# Mutating a minibinder against the CS1 type fimbrial major subunit

Target, the CS1 type fimbrial major subunit from Enterobacter: MTNLKSLTIATLLIVNASSFAASFSDNVYKEVTFEVKKAPVPITIAIIPMELIENDYPKGTKIADIKITTDNGSSQRLALRFSPTNSNQVTETSGSKTILKGKGKNFSHELPLQLVGDAVSYSSINGIDMIITETATPNYTFSAILAGEHKINAGTYTLSVEGAIYNP

Starting minibinder, 73 residues: EEEEREIYERRRKEFELEVRNADGTTRLRIGREVEIFTYGGTLGVRATLTYDAENAPPFTEEDRQRLLELQLQ

Backbone model:
């Protein structure tokens, strides 16, 4: 009689332990059975620097072309900004503007830059101002230009941009 | 609290670009980094290019086209 009641208690404890272990370590097993999906990269960004030698350059001089292409050839409105996470760029309120610093001995050499293009608008995506194509297109080339007359020193430069598909 | 970006993937590549000059062929190393991230539910791409203008010979349009093609692959 007593042994039967003891077996019932032990059975409940075993069941509870099994349920607890199953909750922590099952086939979906805490977080290790998370869903992983490879999302295709929707765009590709190319940065093509212009041939510049050390000299004084006027406002509007093109520093680089930045081409965005949709990976599947679809027509999309394409958005671009200077990246806020490059230590050689000073983040400004507008994402279409930055101050680019040279590397090494040219770190104090600051180039004011602006993103431009034909048939573009400047609008916000998640509170971040960007330059955006007015129409949908499978590819587009923005330009980074000098925002004022400036000397450009010879040296190493690192330019960083961020692009996205604009879905209003 | 501000939402932070999440980086899904980072890709780094170096390209060697052969540029013809008066004395022959010069090899330039060009650094590229691409990051794929989300911010506020939006998928974004960051592209970074490191380029040395001190010793780069003049680029032809053909050279620029090759650099473009290497980045689009």
């Amino acid at each position: 009689m007593t042994n039967l009641k003891s077996l019932t208690i032990a059975t409940l404890l075993i069941v509870n332990a099994s349920s607890f272990a199953a909750s922590f370590s099952d086939n979906v097993y805490k977080e290790v059975t998370f869903e992983v999906k490879k999302a295709p990269v929707p765009i590709t960004i190319a940065i093509i620097p212009m041939e510049l030698i050390e000299n004084d350059y006027p406002k509007g001089t093109k520093i680089a072309d930045i081409k965005i292409t949709t990976d599947n050839g679809s027509s999309q409105r394409l958005a671009l900004r200077f990246s806020p996470t490059n230590s050689n760029q000073v983040t400004e309120t507008s994402g279409s503007k930055t101050i680019l610093k040279g590397k090494g001995k040219n770190f104090s050499h600051e180039l004011p830059l602006q993103l431009v293009g034909d048939a573009v608008s400047y609008s916000s995506i998640n509170g971040i101002d960007m330059i955006i194509t007015e129409t949908a297109t499978p590819n587009y080339t923005f330009s980074a230009i000098l925002a004022g007359e400036h000397k450009i020193n010879a040296g190493t430069y690192t330019l960083s941009v961020e692009g996205a598909i604009y879905n209003p | 609290e501000e939402e932070e970006r999440e980086i899904y993937e980072r890709r780094r590549k170096e390209f060697e670009l052969e540029v013809r000059n008066a004395d022959g062929t010069t090899r330039l190393r060009i650094g590229r980094e691409v990051e794929i991230f989300t911010y506020g539910g939006t998928l974004g791409v960051r592209a970074t290019l490191t380029y040395d203008a001190e010793n780069a010979p003049p680029f032809t349009e053909e050279d620029r086209q090759r650099l473009l093609e290497l980045q689009l692959q």

The site was made mostly of β-strands. In the starting complex, the binder's third strand ran antiparallel to target residues Gly155 to Gly163, joined to them by backbone hydrogen bonds. The side chains on one face of this binder strand met the target's Ile43, Ile45, Ile47 and Pro49, while the other face lay toward its Thr158, Ser160 and Glu162. The binder's helix rested along target residues Thr44 to Met50.

All structures and binding outcomes described here came from computation, and none was measured. Each trial was compared with the parent sequence, meaning the best design up to that point.

## Trial 1: Val45→Thr

Mutating Val45→Thr in the binder's third strand decreased predicted affinity. Like valine, threonine touched target Ile43 and Ile45 and paired its backbone with Gly163. Elsewhere, binder Tyr51 lost contact with target Pro49, and binder Leu68 with target Lys67. A hydroxyl among isoleucines may have been costly in this sequence, but the local contacts did not explain the result. Valine stayed.

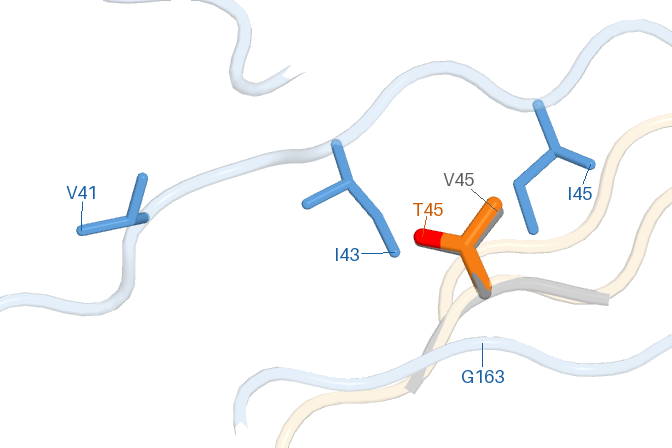
Val45→Thr beside target Ile43, Ile45 and Gly163, with the old side chain in gray, the new one in orange and target residues in blue. In every panel, a dashed line is a polar contact in that particular model; the text goes by what most predictions agree on, which may be fewer bonds.

## Trial 2: Leu49→Glu and Leu67→Ile

With Leu49→Glu in the third strand and Leu67→Ile in the helix, predicted affinity was far lower. Binder Leu49 had rested against target Ile47 and Pro49, and binder Leu67 against the same proline. The mutant could not be placed reliably on the target. Burying a carboxylate in a nonpolar patch is a plausible cause, although the two mutations could not be separated. Both were discarded.

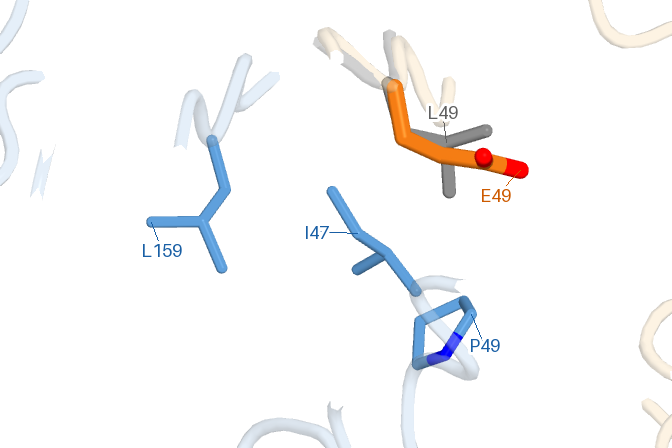
Leu49→Glu with target Ile47, Pro49 and Leu159.

## Trial 3: Asp52→Lys

The modelled interaction got weaker with Asp52→Lys, near the end of the binder's third strand. Both side chains only grazed target Gly155 and Thr156. Binder Tyr51 and Ala53 gained contact with target Tyr157, while binder Thr42 lost its hydrogen bond to target Asn126. These scattered changes gave no clear reason for the cost of reversing the charge, and the parent sequence was retained.

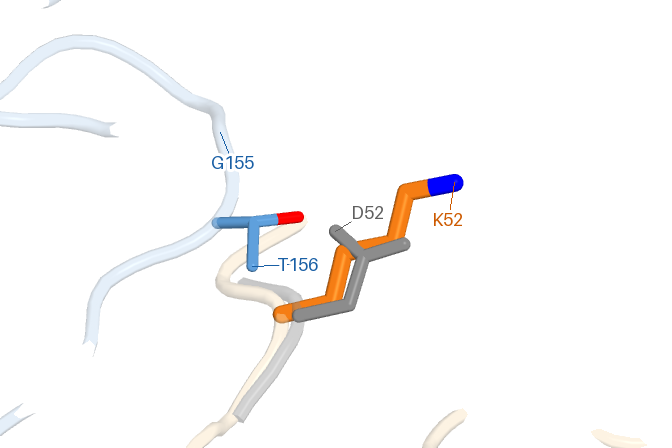
Asp52→Lys near target Gly155 and Thr156.

## Trial 4: Leu49→Met

The binder carrying Leu49→Met was expected to bind more weakly. Methionine preserved leucine's contacts with target Ile47 and Pro49 and its backbone pairing with Leu159. Since both residues are hydrophobic, shape probably mattered: a flexible, unbranched chain may fill this space less snugly than leucine. The mutation was dropped.

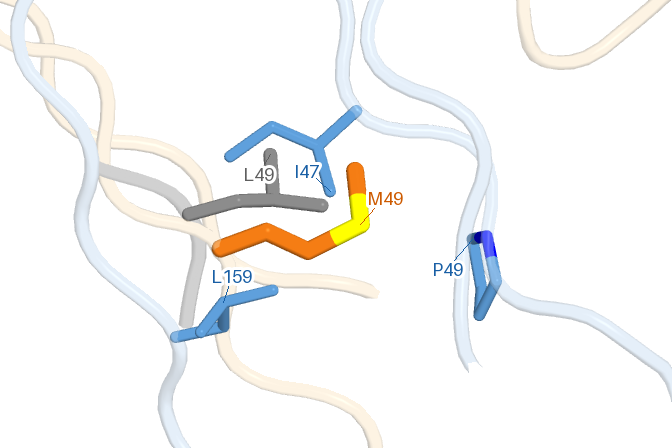
Leu49→Met among target Ile47, Pro49 and Leu159.

## Trial 5: Gly44→Phe

Gly44→Phe, early in the binder's third strand, increased predicted affinity. Glycine, having no side chain, had hardly reached target Gly163 and Ala164. The phenylalanine ring lay against target Ile125, Ile128, Met130 and Ala164, and binder Thr42 also gained contact with Ile125. The benefit likely came from covering a hydrophobic patch that had been largely unused. This design became the parent sequence.

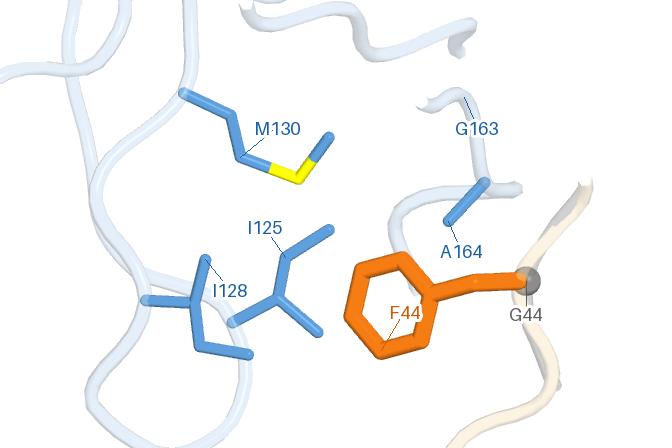
Gly44→Phe with target Ile125, Ile128, Met130, Gly163 and Ala164.

## Trial 6: Val45→Thr

Val45→Thr was tried again, now beside binder Phe44, and its predicted effect was positive. Threonine again kept valine's contacts with target Ile43, Ile45 and Gly163. Binder Leu67 gained contact with target Ile48, and binder Asp52 lost a hydrogen bond to target Thr156.

The contacts did not explain the reversal from trial 1. Phe44 was the only difference between the two backgrounds, so it may have altered how its neighbor sat against the target. Thr45 was carried forward.

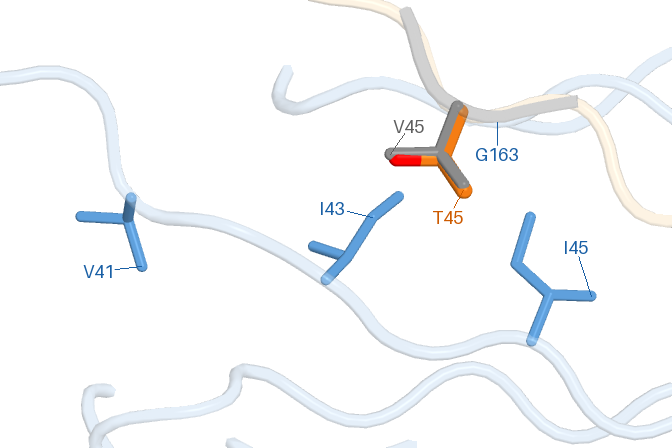
Val45→Thr in the Phe44 background, beside target Ile43, Ile45 and Gly163.

## Trial 7: Ala47→Gln

Predicted affinity was lower after Ala47→Gln, in the middle of the binder's third strand. Alanine had touched target Ile45 and paired its backbone with Val161. Glutamine did both and also reached target Ile47. The added contact placed a long, polar side chain among isoleucines, which probably suited the space less well than a methyl group. Alanine was kept.

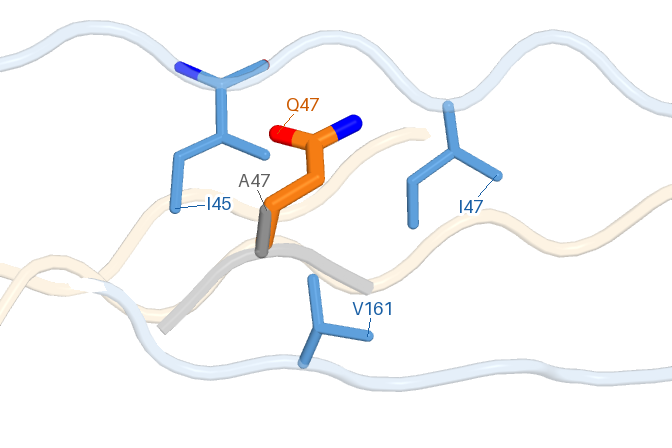
Ala47→Gln with target Ile45, Ile47 and Val161.

## Trial 8: Gly40→Ala and Leu49→Tyr

Combining Gly40→Ala, in the loop before the binder's third strand, with Leu49→Tyr made the modelled interaction much weaker. Ala40 retained the backbone hydrogen bond to target Asn126, and Tyr49 retained leucine's contacts with target Ile47, Pro49 and Leu159. The salt bridge to target Glu162 passed from binder Arg5 to Arg46. Tyrosine may have been too bulky, or the loop may have needed glycine's flexibility; the trial could not distinguish these. Neither mutation was adopted.

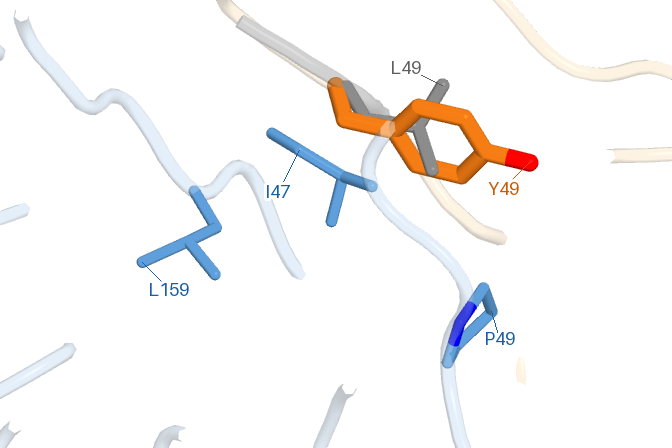
Leu49→Tyr with target Ile47, Pro49 and Leu159.

## Trial 9: Arg5→Ile and Ala53→Pro

Two binder loop mutations, Arg5→Ile and Ala53→Pro, together decreased predicted affinity sharply. Arg5 had touched target Thr85 and formed a salt bridge with Glu162, whereas isoleucine made no lasting contact. Ala53 had touched target Tyr157 and shared a backbone hydrogen bond with Gly155. Proline, which lacks an amide hydrogen, merely leaned on Gly155, and the binder shifted on the target. Either loss could have been responsible, and the parent sequence stood.

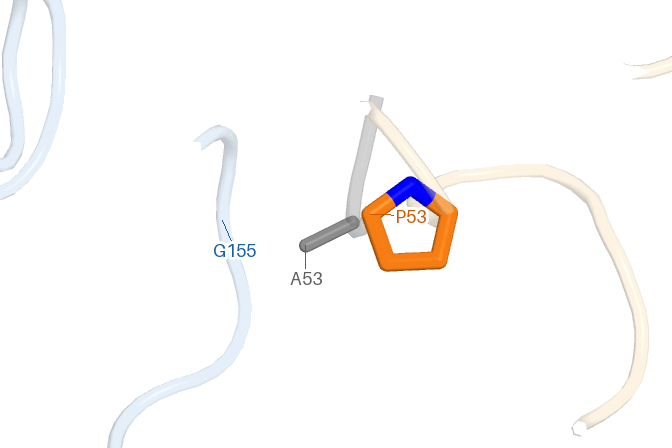
Ala53→Pro near target Gly155, with the old binder superimposed on the new pose.

## Trial 10: Gln71→Asn

Gln71→Asn, near the end of the binder's helix, had a strongly negative predicted effect. Asparagine still touched target Ala46 and hydrogen-bonded to the backbone of Ile47. However, binder Arg64 lost contact with target Ile48, binder Leu68 with target Lys67, and binder Glu54 with target Ala154. Being one methylene shorter, asparagine may have held its bond only by disturbing the seating of the helix. Glutamine remained.

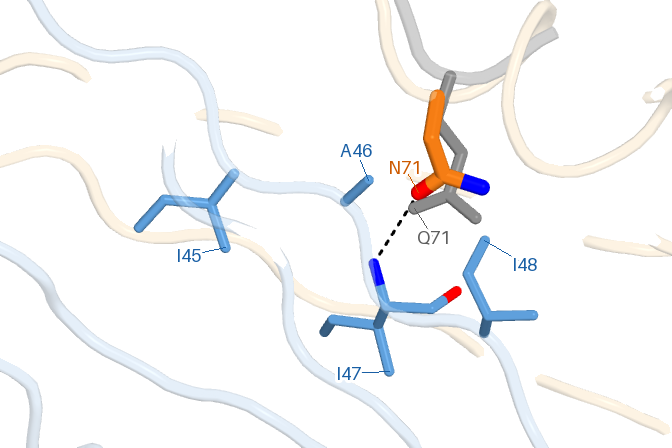
Gln71→Asn beside target Ile45, Ala46, Ile47 and Ile48.

## Trial 11: Pro58→Val

Pro58→Val, in the loop leading to the helix, gave an expected weaker binder. Proline had made no persistent target contact in the parent sequence. Valine touched target Glu51, but binder Glu54 lost contact with target Ala154, and binder Arg46 replaced Arg5 in the salt bridge to target Glu162. Proline's rigidity may have helped shape the loop, and it was retained.

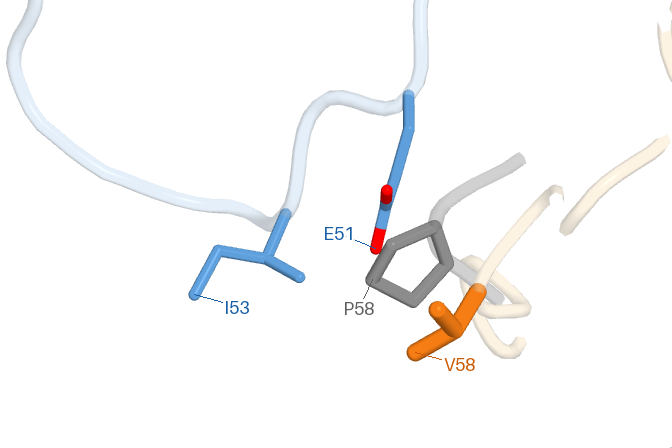
Pro58→Val near target Glu51 and Ile53.

## Trial 12: Leu49→Gln

Predicted affinity decreased with Leu49→Gln. The binder's new glutamine kept the backbone pairing with target Leu159, touched Ile47 and added a hydrogen bond to the Ile47 backbone, but it gave up contact with target Pro49. That bond apparently did not repay the lost hydrophobic packing. Taken with the earlier variants, this suggested that the position favored both the shape and the nonpolar character of leucine, which stayed.

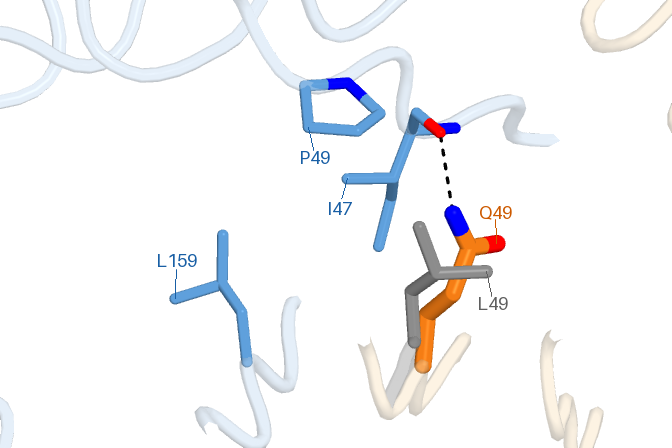
Leu49→Gln with target Ile47, Pro49 and Leu159.

## Trial 13: Arg32→Phe

In the binder's second strand, Arg32→Phe weakened the modelled interaction. Arginine had hydrogen-bonded to the backbone of target Ile45, which phenylalanine scarcely reached. Binder Tyr39 and Gly40 also lost their contacts with target Ile128 and Asn126, respectively. An exposed backbone group on the target probably called for a long hydrogen-bond donor, a role the ring could not fill. The mutation was not kept.

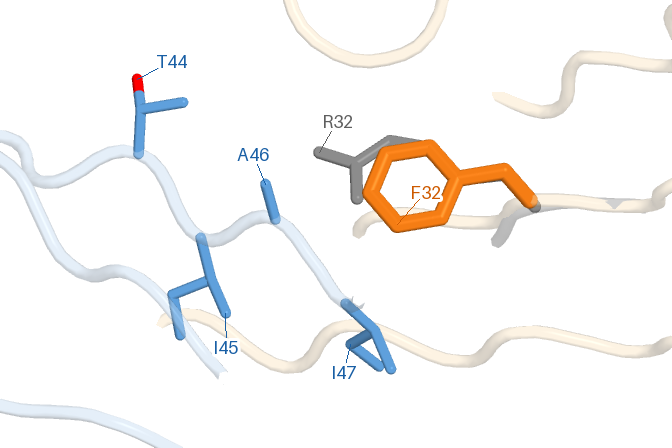
Arg32→Phe alongside target Thr44, Ile45, Ala46 and Ile47.

## Trial 14: Thr48→Asp

Thr48→Asp, in the binder's third strand, left predicted affinity about the same. Like threonine, aspartate touched and hydrogen-bonded to target Ser160, and it also reached Thr158. Binder Arg46 lost its own hydrogen bond to Ser160. This face of the strand met small polar residues, which may explain why a charge was tolerated. The parent sequence was unchanged.

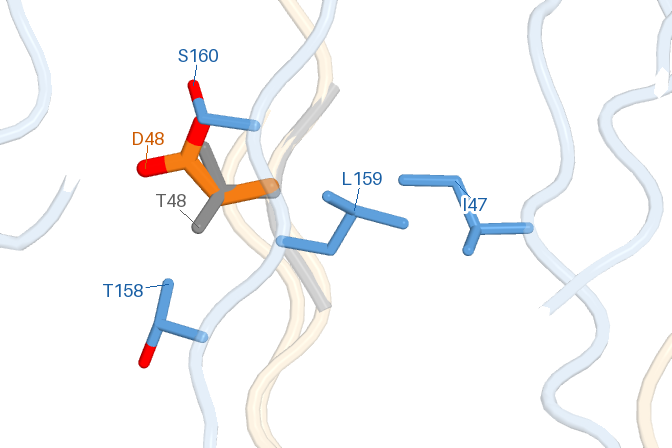
Thr48→Asp with target Thr158, Leu159 and Ser160.

## Trial 15: Tyr51→Phe and Glu54→Phe

The predicted effect of Tyr51→Phe together with Glu54→Phe was roughly neutral. At the end of the binder's third strand, Phe51 preserved contact with target Pro49 and backbone pairing with Tyr157, and it now packed against that tyrosine too. In the following loop, binder Glu54 had touched target Ala154 and paired with Gly155. Phe54 instead paired with the target's Glu54 and settled into a largely hydrophobic cluster including Leu52, Ile53, Ile63, Leu111 and Ile152.

Meanwhile, binder Leu67 and Leu68 lost contact with target Ile48 and Lys67, respectively. Gains in the loop may have been offset along the helix. Neither mutation was carried forward.

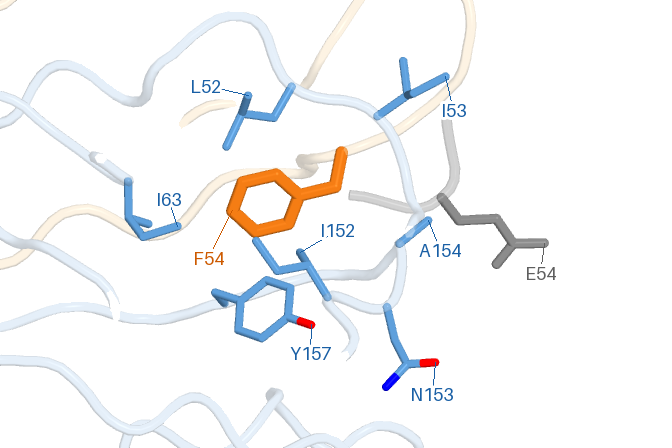
Glu54→Phe among target Leu52, Ile53, Ile63, Ile152 and Tyr157, with the old binder superimposed on the new pose.

## Trial 16: Arg46→Leu

With Arg46→Leu in the binder's third strand, predicted affinity was lower. Arginine had lain against target Ser83 and Glu162 and hydrogen-bonded to Ser160. Leucine kept only the contact with Glu162. A nonpolar side chain was probably a poor match for this polar, acidic surface, and arginine was retained.

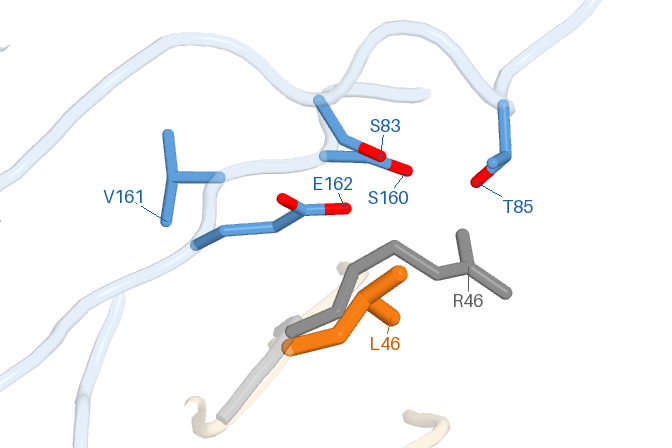
Arg46→Leu near target Ser83, Thr85, Ser160 and Glu162.

## Trial 17: Thr48→Ala and Leu68→Tyr

The design with Thr48→Ala in the third strand and Leu68→Tyr in the helix was expected to be a stronger binder. Ala48 still touched target Ser160 but lost threonine's hydrogen bond to it, while the backbone of binder Ala47 gained one to that serine. Tyr68 kept leucine's contacts with target Ile48 and Lys67 and extended to Ala46. Binder Thr50 also reached target Lys103, although binder Leu72 left target Thr44.

The broad ring may have covered the target better, and the new backbone bond may have compensated for the missing hydroxyl, but neither mutation was tested alone. Both entered the parent sequence.

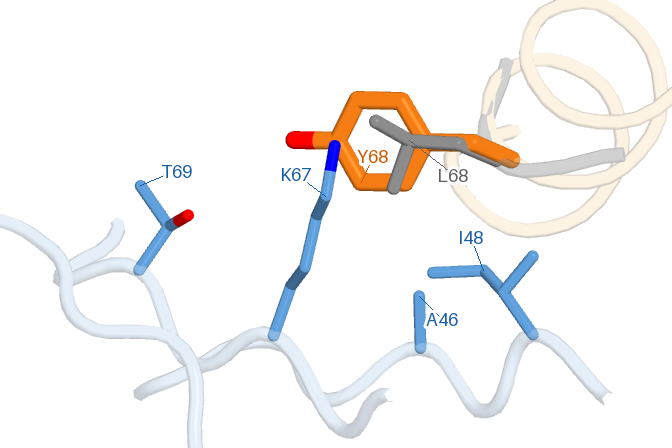
Leu68→Tyr with target Ala46, Ile48, Lys67 and Thr69.

## Trial 18: Pro57→Ala

Predicted affinity was essentially unchanged by Pro57→Ala, in the loop before the binder's helix. Proline had only brushed target Glu51, and alanine made no consistent contact. Elsewhere, binder Thr50 lost contact with target Lys103. The side chain at this position seemed to contribute little, and the parent sequence was kept.

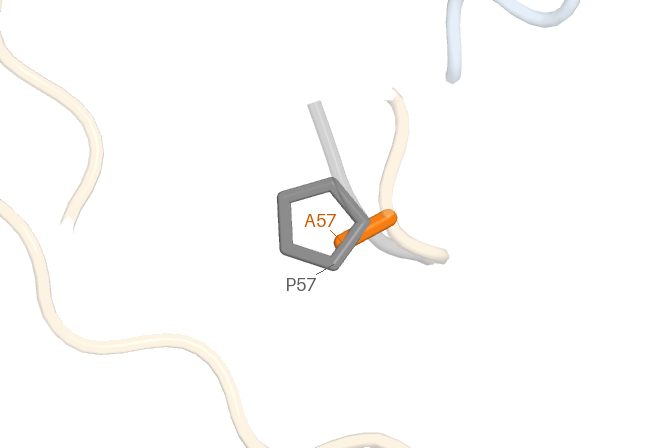
Pro57→Ala, with no target residue close enough to be drawn.

## The final design and what the target favored

The best design came from trial 17 and carried Gly44→Phe, Val45→Thr, Thr48→Ala and Leu68→Tyr. Its predicted affinity was far higher than that of the starting binder, and its interface was modelled with confidence.

Final sequence: EEEEREIYERRRKEFELEVRNADGTTRLRIGREVEIFTYGGTLFTRAALTYDAENAPPFTEEDRQRLYELQLQ

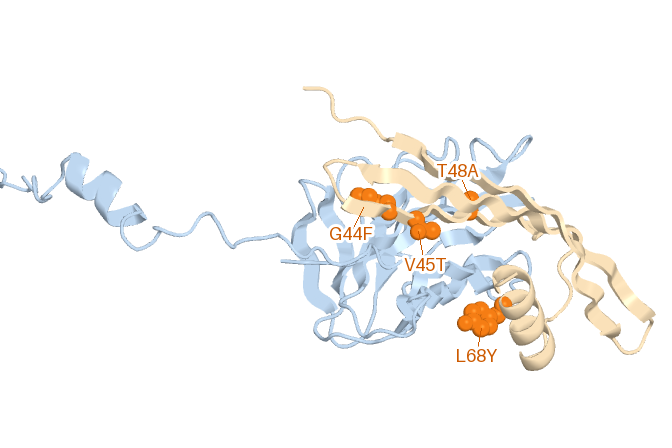
The whole final complex, with the target in pale blue, the binder in pale orange and side chains that differ from the start as orange spheres.

The predictions favored a binder strand paired along target Gly155 to Gly163, with side chains matched to each face. Toward the target's isoleucines, they favored a small alanine at binder position 47 and leucine at 49. Threonine was preferred to valine at 45 only once Phe44 covered the patch around target Ile128, Met130 and Ala164. On the polar face, arginine suited position 46, while 48 was more permissive.

Beyond that strand, the predictions favored long hydrogen-bonding side chains, binder Arg32 and Gln71, to reach the backbone of target Ile45 and Ile47. Tyr68, introduced together with Ala48, suited the surface around target Ala46, Ile48 and Lys67.

The changes to avoid, by these predictions, were glutamine at binder position 47, replacing Leu49, shortening Gln71, making Arg32 or Arg46 hydrophobic, lysine at 52 and valine in place of Pro58. Proline at 53 and the loss of Arg5 were disfavored as a pair. Extra contacts alone did not raise predicted affinity: the clearest gain came from placing a hydrophobic side chain on an open hydrophobic patch while leaving the strand pairing intact.